# A minibinder against a PD(D/E)XK endonuclease domain

The target was a PD(D/E)XK endonuclease domain-containing protein from Alphaproteobacteria, possibly represented by a single domain. The site was a group of strands and loops with helices alongside, rich in basic side chains interspersed with hydrophobic ones.

Target sequence: MTEERREVSAARSNAGNTHIAGEMFVAAELAKRGYSVSLTMGNAKAVDLFAERNGNAICIQVKAIAHKRNVGWPLPFNKAKIIDKVLYVCVILNEVGEAPTYYVLPPHEVRERGRWYTNRAILDIGRLRGSGFEGAWHLIDAALRQAD

Starting binder, 76 residues: QGYMSETTFDKIPEHMPPPDENDEDAAQAQYELIGELREQPDSPAYKRMQALLDSGDPAKQQEGLDIFDELIAELQ

Predicted starting complex, target first:
Amino acid sequence: MTEERREVSAARSNAGNTHIAGEMFVAAELAKRGYSVSLTMGNAKAVDLFAERNGNAICIQVKAIAHKRNVGWPLPFNKAKIIDKVLYVCVILNEVGEAPTYYVLPPHEVRERGRWYTNRAILDIGRLRGSGFEGAWHLIDAALRQAD
Amino acid sequence: QGYMSETTFDKIPEHMPPPDENDEDAAQAQYELIGELREQPDSPAYKRMQALLDSGDPAKQQEGLDIFDELIAELQ
């Protein structure tokens, strides 16, 4: 392996570590809250987790950033790629040893609160602060009840 | 605590080179740079950039984007 390949691999490992950490933190929170949690092993394009309780399931996509100085989470720039039957959990990891910050959003809120540009889209942290979606884990139960 | 006006924030993502659609890591790196810039609201260059972008005048807005490019280059 050349020095250039090792450097590229390390850079991608850092970005991949942020996503993996976000998934694991969300899975742990859901397990603590009494859900059965399944991971998609990274081969599903729009779903990272399944949360199950009482015979019902909801699909979850996790988005993660390392710290709050970032402006937000990347979104697909086509709104049609936001999936109606998926809940979005957006994570700020924060510092090592500090609890992450979580935002739980239904798909229509992702579309409404996203910043949509010609060739990109951002879920802006500034549009989520004070929104009522921080720690909004009750939205998972609400979505599961509607699946009945 | 970083501040950037809504008008300035709307101009910058349209100006920056778009990442490949499937390269979320590249998009994330660009958003980290914008976030770092936003942490310097008292900088004279930052204040001038924001005033030009908020002016509503296309020529002044282009000057603001040129300052943005210089500020981003300094962060790298």

Every effect reported here rests on a computed assessment of a predicted structure, and nothing was measured. A script chose the mutations, all in the binder. Each mutant was built on and compared with the best design so far, called the template, which stayed in place unless a mutant beat it.

## Helix 1 and the connecting loop

Next to the starting template, the E14M/M16Y mutant was predicted to bind worse. Binder E14, in helix 1, had lain against target Y117 and hydrogen-bonded to T118, while the backbone of M16, in the following loop, bonded to target R120. Methionine cannot reproduce glutamate's polar bonds, a possible cause, but the mutant had no reliable pose to inspect.

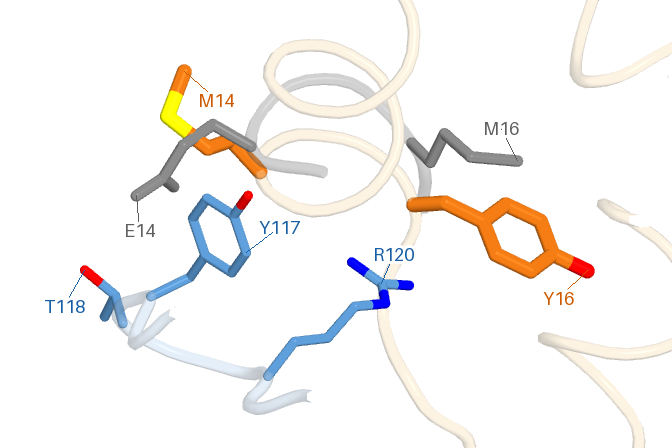
E14M and M16Y near target Y117, T118 and R120, with old side chains gray, new ones orange and target residues blue. Only one of the repeated predictions is pictured each time, with dashes for its possible hydrogen bonds; only those that persist from model to model count as bonds in the text.

With P17M and E39W in place, the binder was expected to bind far worse. Its loop residue P17 had offered a backbone hydrogen bond to target R120, and E39, in helix 2, had rested on target R69. No convincing complex emerged. Proline restricts the backbone, so its removal may have loosened the loop.

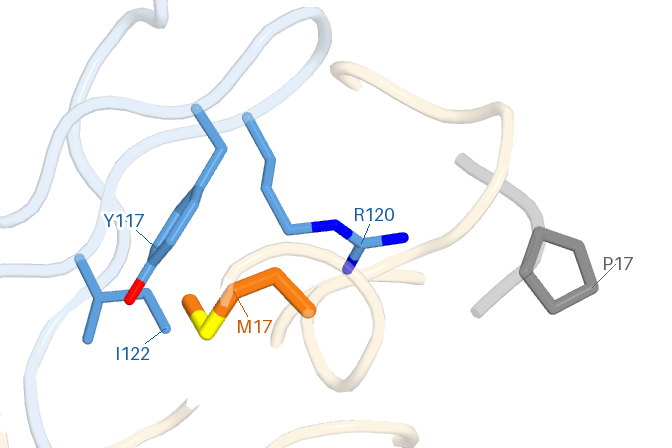
P17M, laid onto the template's pose, with target Y117, R120 and I122.

F9Y with E21D was a predicted setback. In helix 1, F9 had nestled among target V71, R115, I122 and D124, its backbone bonding to Y117. Tyrosine kept only V71 and R115, perhaps because its hydroxyl fitted poorly. In the binder loop, the shorter D21 still touched target F77 but lost the salt bridge to K81. Binder E6 also parted from target R127.

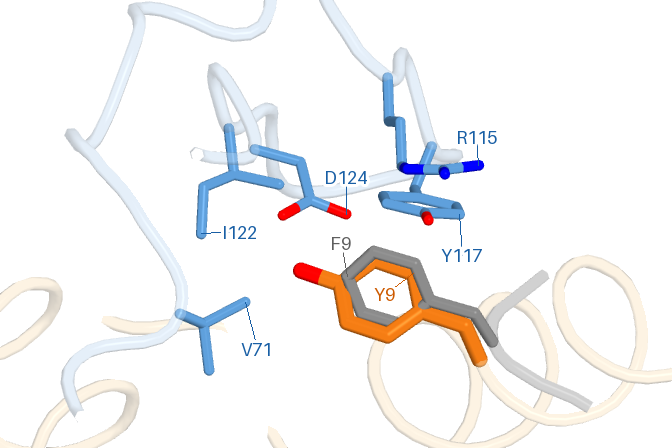
F9Y amid target V71, R115, Y117, I122 and D124.

The computed affinity of N22D/A29E came out ahead, and this mutant became the template. Neither binder position had made a steady contact before. D22, in the loop, now formed a salt bridge with target K45, while E29, in helix 2, still had no regular partner. The bridge was the visible gain, though extra negative charge near a basic surface might also have helped.

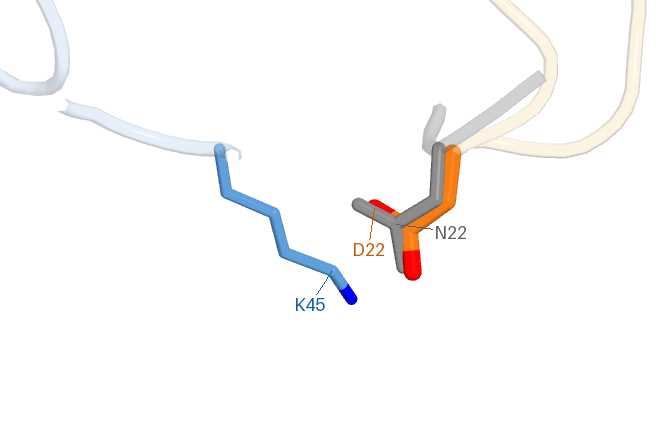
N22D beside target K45, with the old binder laid onto the new pose.

The P17R/L33K mutant looked like a large step backward in the prediction, with no dependable pose. It replaced the loop proline whose backbone bonded to target R120, and a helix 2 leucine that leaned on target R12. Placing positive charges beside these arginines could have been costly, as could freeing the loop.

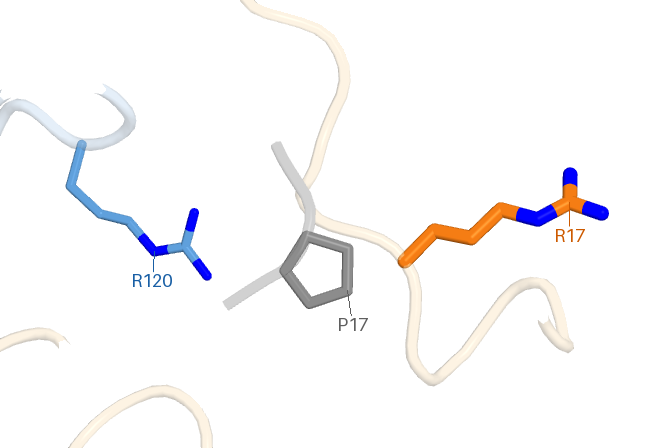
P17R beside target R120.

Against the template, E6V/P18V was modelled as binding far worse. Binder E6, in helix 1, had formed salt bridges with target R115 and R127, which valine cannot do, and P18, in the loop, had sat against target N119. The mutant could not be placed with confidence, so lost charge pairing and altered loop shape both remained possible causes.

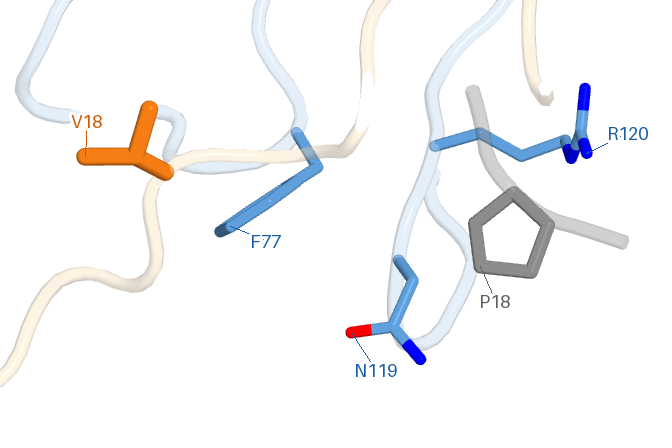
P18V, laid onto the template's pose, with target F77, N119 and R120.

## Helix 2 and its neighbours

Carrying Y31M and R38D, both in helix 2, the binder was expected to hold the target less well. Y31 had spread across target V71, P74, R120 and I122 and bonded to the backbone of A121. Methionine, with neither ring nor hydroxyl, retained only V71 and I122. R38 had reached target V71 and the N70 backbone, whereas the short D38 held nothing steadily. Binder E6 lost its salt bridges too.

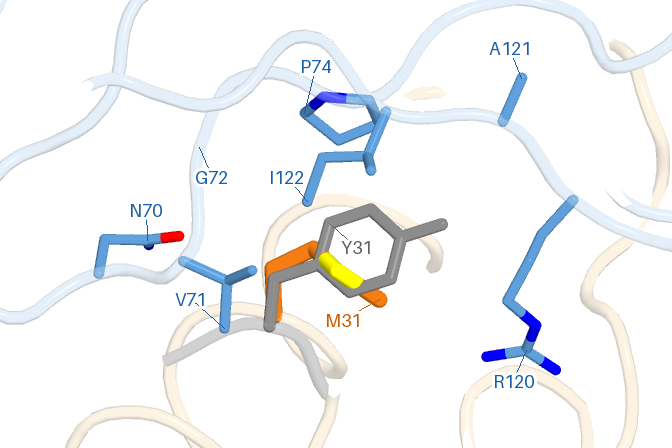
Y31M with target N70, V71, G72, P74, R120, A121 and I122.

Q1M with D25Y amounted to a large predicted setback, leaving the binding pose uncertain. Q1, at the binder's N-terminus, had no steady partner, while D25, in helix 2, sat against target A15. Crowding by a bulky ring at position 25 seemed the likelier problem, although the mutations were not separated.

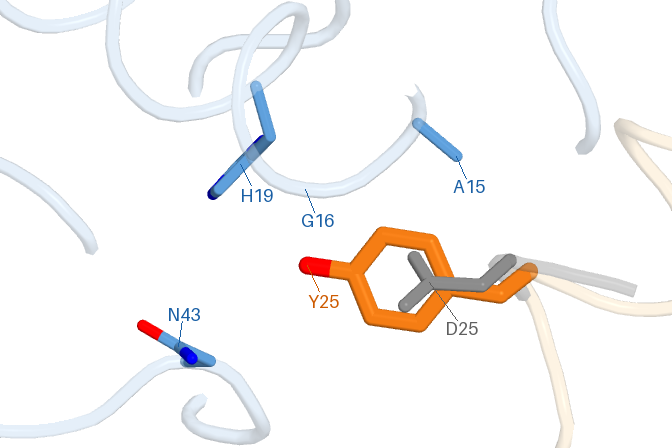
D25Y near target A15, G16, H19 and N43.

In modelled affinity, P13M/A27Q surpassed the template and took its place. M13, in helix 1, preserved the proline's contacts with target Y117, R120 and I122, including the backbone bond to R120. Q27, in helix 2, kept the alanine's contact with target P74 and extended to F77. Longer side chains may have filled the interface better, even though binder E6 lost target R127 and F9 lost D124.

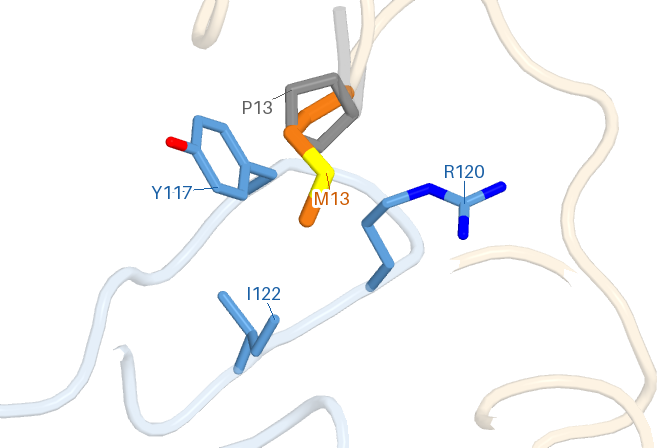
P13M against target Y117, R120 and I122.

The Q30E/E39L mutant looked like a wash in the prediction and was not kept. In helix 2, E30 turned a hydrogen bond with target R120 into a salt bridge, and L39 lay on target R69 as the glutamate had. Binder E6 regained R127, but M16 exchanged its backbone bond to R120 for simple packing. These shifts may have cancelled out.

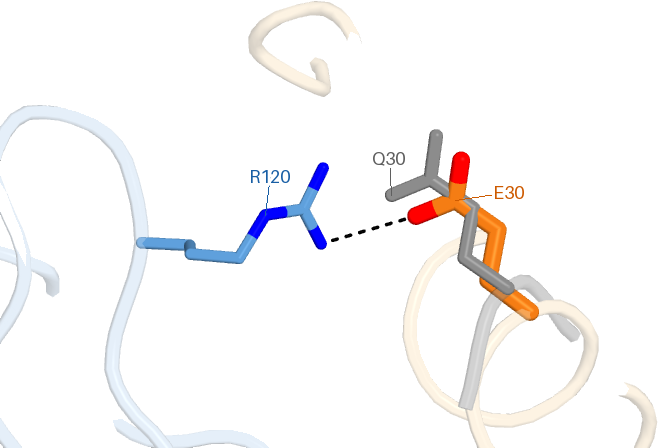
Q30E beside target R120.

Compared with the template, E21M/E32D was predicted to bind more weakly. In the binder loop, M21 still touched target F77 but gave up the bond to its backbone and the salt bridge to K81. In helix 2, E32 had contacted target R12, S13 and N70, while the shorter D32 only hydrogen-bonded to N70. As with E21D, losing the K81 bridge accompanied a poorer result.

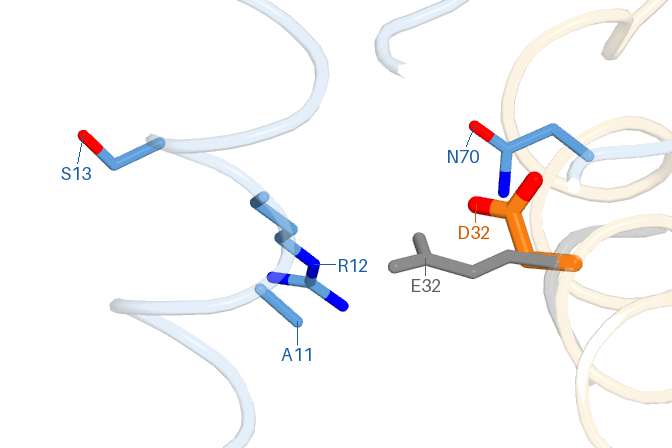
E32D near target A11, R12, S13 and N70.

## The face around target Y117 and the flanking contacts

With D10T and L33A, the binder's expected grip weakened. In helix 1, D10 had paired with target R115 and hydrogen-bonded to Y117, but threonine merely rested on Y117. In helix 2, L33 had only grazed target R12, so alanine had little to lose. Binder M13 and E14 also shed contacts, suggesting that the aspartate helped seat helix 1.

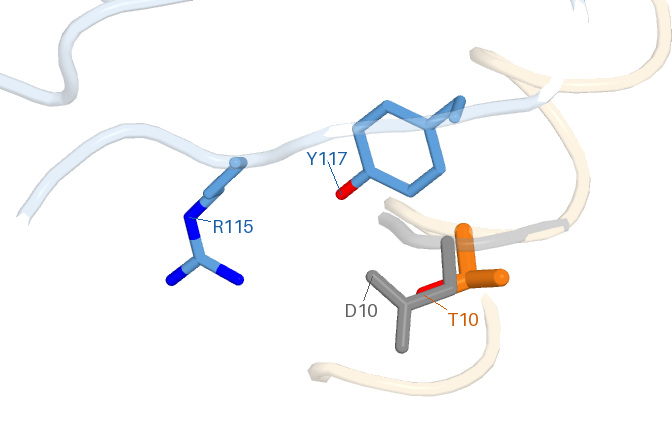
D10T beside target R115 and Y117.

E14Y with E36R registered as a computed setback. Y14 stayed against target Y117 but lacked the glutamate's hydrogen bonds to T118. In helix 2, R36 abandoned a salt bridge with target R12 and lay against R69, another positive residue. Each mutation removed a carboxylate with a good partner, so either could have contributed.

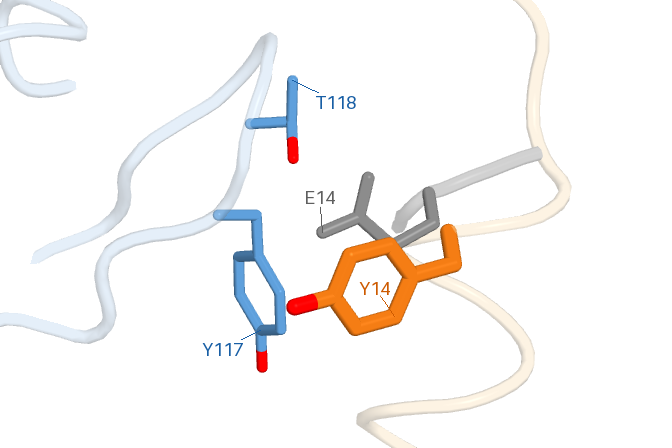
E14Y beside target Y117 and T118.

The predicted affinity of M13Q/D25H fell far behind. Binder Q13 held on to target Y117 and R120 but not I122, a hydrophobic partner presumably better suited to methionine. H25 still touched target A15, yet neighbouring binder E24 lost its bridge to K63, and E14 lost its bonds to T118. This was another large drop with a ring replacing D25, again alongside a second mutation.

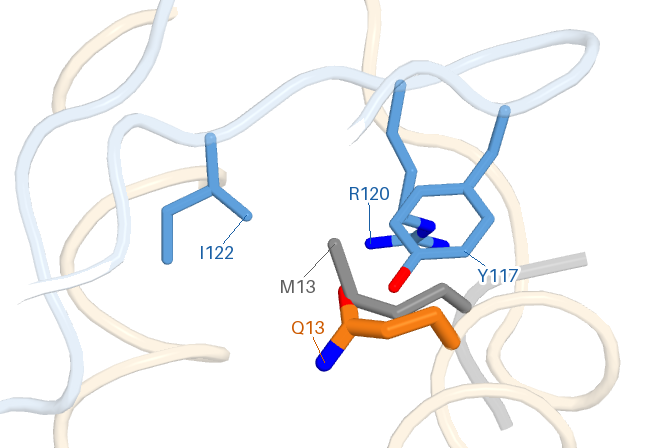
M13Q with target Y117, R120 and I122.

Q27P/L75A looked like a step backward by computation. Binder P27 kept target P74 but no longer reached F77, and nearby Q30 lost its bond to target R120. Proline lacks a backbone amide hydrogen and may have distorted helix 2. In helix 4, the backbone of binder L75 had bonded to target R12, a contact that alanine did not maintain.

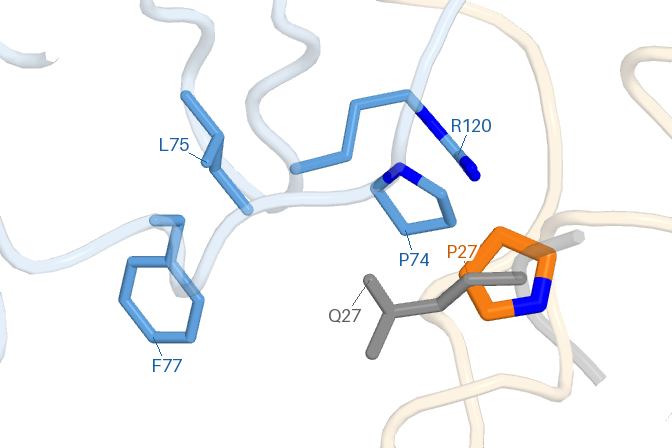
Q27P near target P74, L75, F77 and R120.

Relative to the template, M16K/E39W was modelled as the weaker binder. K16 only brushed target R120, and the backbone bonds to that arginine from binder positions 16 and 17 disappeared, possibly through charge repulsion. W39 lay on target R69 as before. Since a pose survived here, P17M became the stronger suspect in the earlier E39W mutant, although the templates differed.

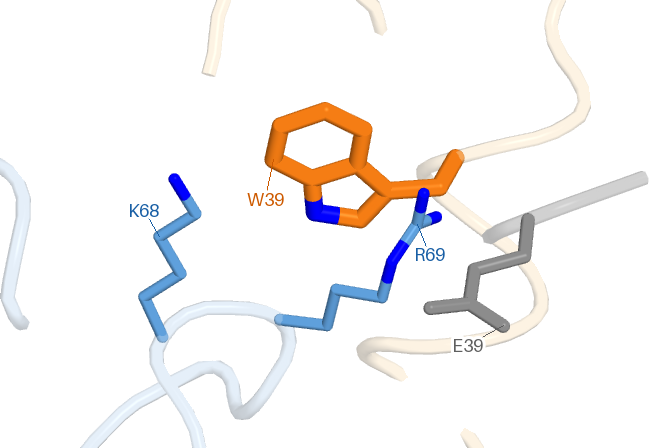
E39W beside target K68 and R69.

Once F9T and D10H were in, the binder was expected to bind less tightly. F9 had covered target V71, R115 and I122, and D10 had engaged R115 and Y117. Both replacements scarcely reached Y117, so helix 1 lost a hydrophobic anchor and a salt bridge together. Binder M13, E32 and R38 also lost packing, consistent with a wider loosening.

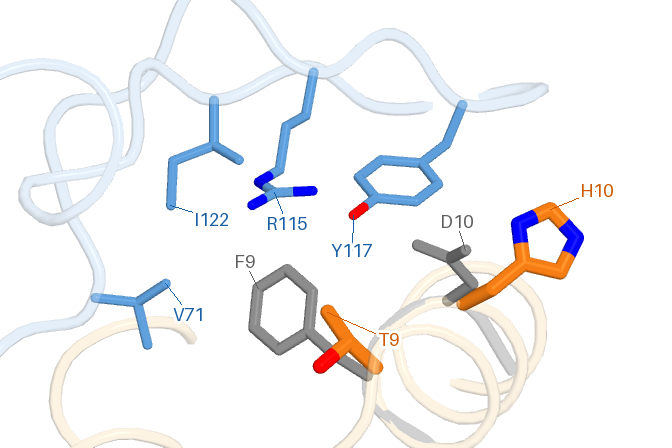
F9T and D10H with target V71, R115, Y117 and I122.

## Position 27 and its surroundings

M16W with Q27L was predicted to be a neutral change, and the template stood. Binder W16 kept the backbone bond to target R120, so this loop position could evidently house a large side chain. L27 stayed on target P74 and traded F77 for R120. Elsewhere, binder L33 settled against target R12 while E32 left N70.

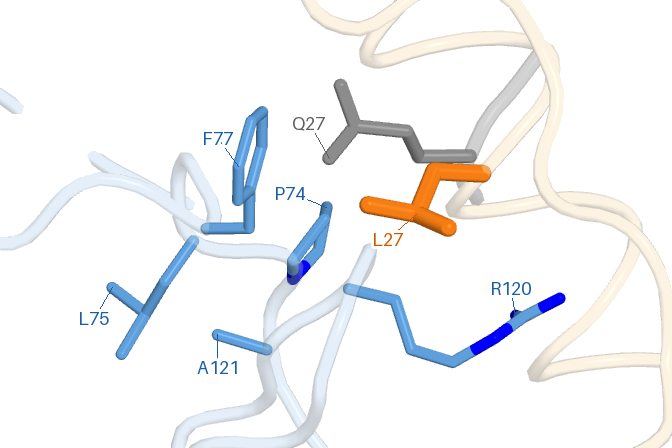
Q27L with target P74, L75, F77, R120 and A121.

The computed affinity of Q27L/E32R came out ahead, making it the new template. Binder L27 again lay on target P74 and R120, a reasonable setting for a nonpolar side chain. R32 kept target N70 but gave up R12 and S13, while binder E6 regained its bridge to R127. The contacts did not clearly explain the gain. The previous mutant pointed toward E32R, but M16W might have masked a benefit from leucine.

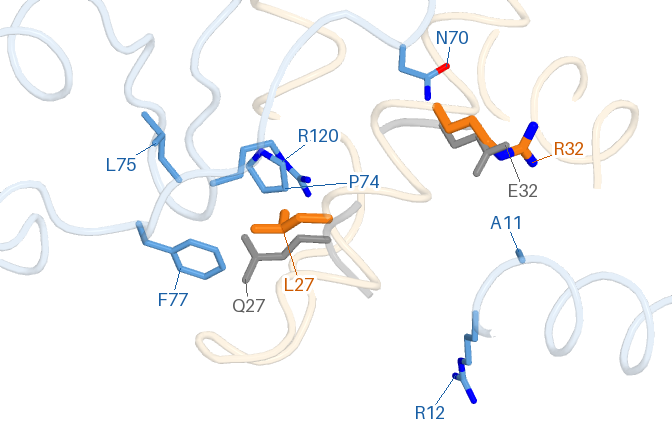
E32R and Q27L with target A11, R12, N70, P74, L75, F77 and R120.

## What the target wants from a binder

The Q27L/E32R mutant was the best design overall, with a confidently modelled interface and predicted binding far better than the start's. It differed from the starting binder by P13M, N22D, A27L, A29E and E32R.

Final sequence: QGYMSETTFDKIMEHMPPPDEDDEDALQEQYRLIGELREQPDSPAYKRMQALLDSGDPAKQQEGLDIFDELIAELQ

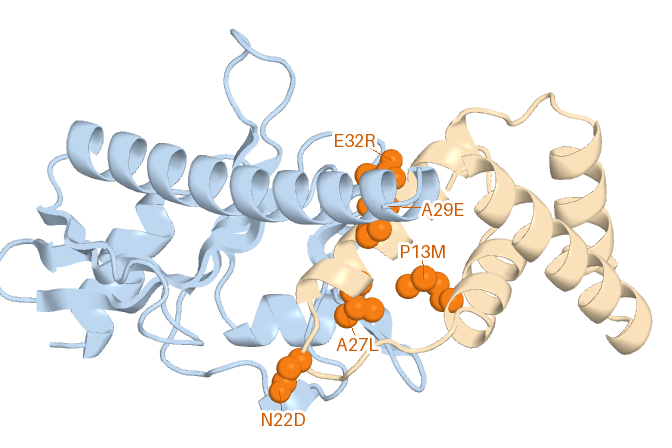
The final complex, with the target pale blue, the binder pale orange and side chains that differ from the start as orange spheres.

Because mutations came in pairs, preferences at single positions remained inferences. The predictions favored a hydrophobic centre, with binder F9 on target V71, R115 and Y117, and M13 on Y117, R120 and I122. Binder Y31 supplied a ring for target P74 and I122 and a hydrogen bond to the A121 backbone, while leucine or glutamine at binder position 27 covered P74.

Around that centre they favored well-placed acids: binder E6 for target R115 and R127, D10 for R115 and Y117, E14 for T118, E21 for K81 and E24 for K63. The D22 bridge to target K45 did not persist in the final model, and R32 showed that not every edge position needed an acid. Target R120 was held by the binder backbone at 13, 16 and 17 and by Q30, where glutamate also appeared acceptable.

The predictions argued against replacing binder prolines P17 and P18, putting positive charge near target R120, shortening or neutralizing the anchoring acids, and exchanging F9 or Y31. They also disfavored rings at binder position 25, glutamine at 13 and proline at 27 in helix 2.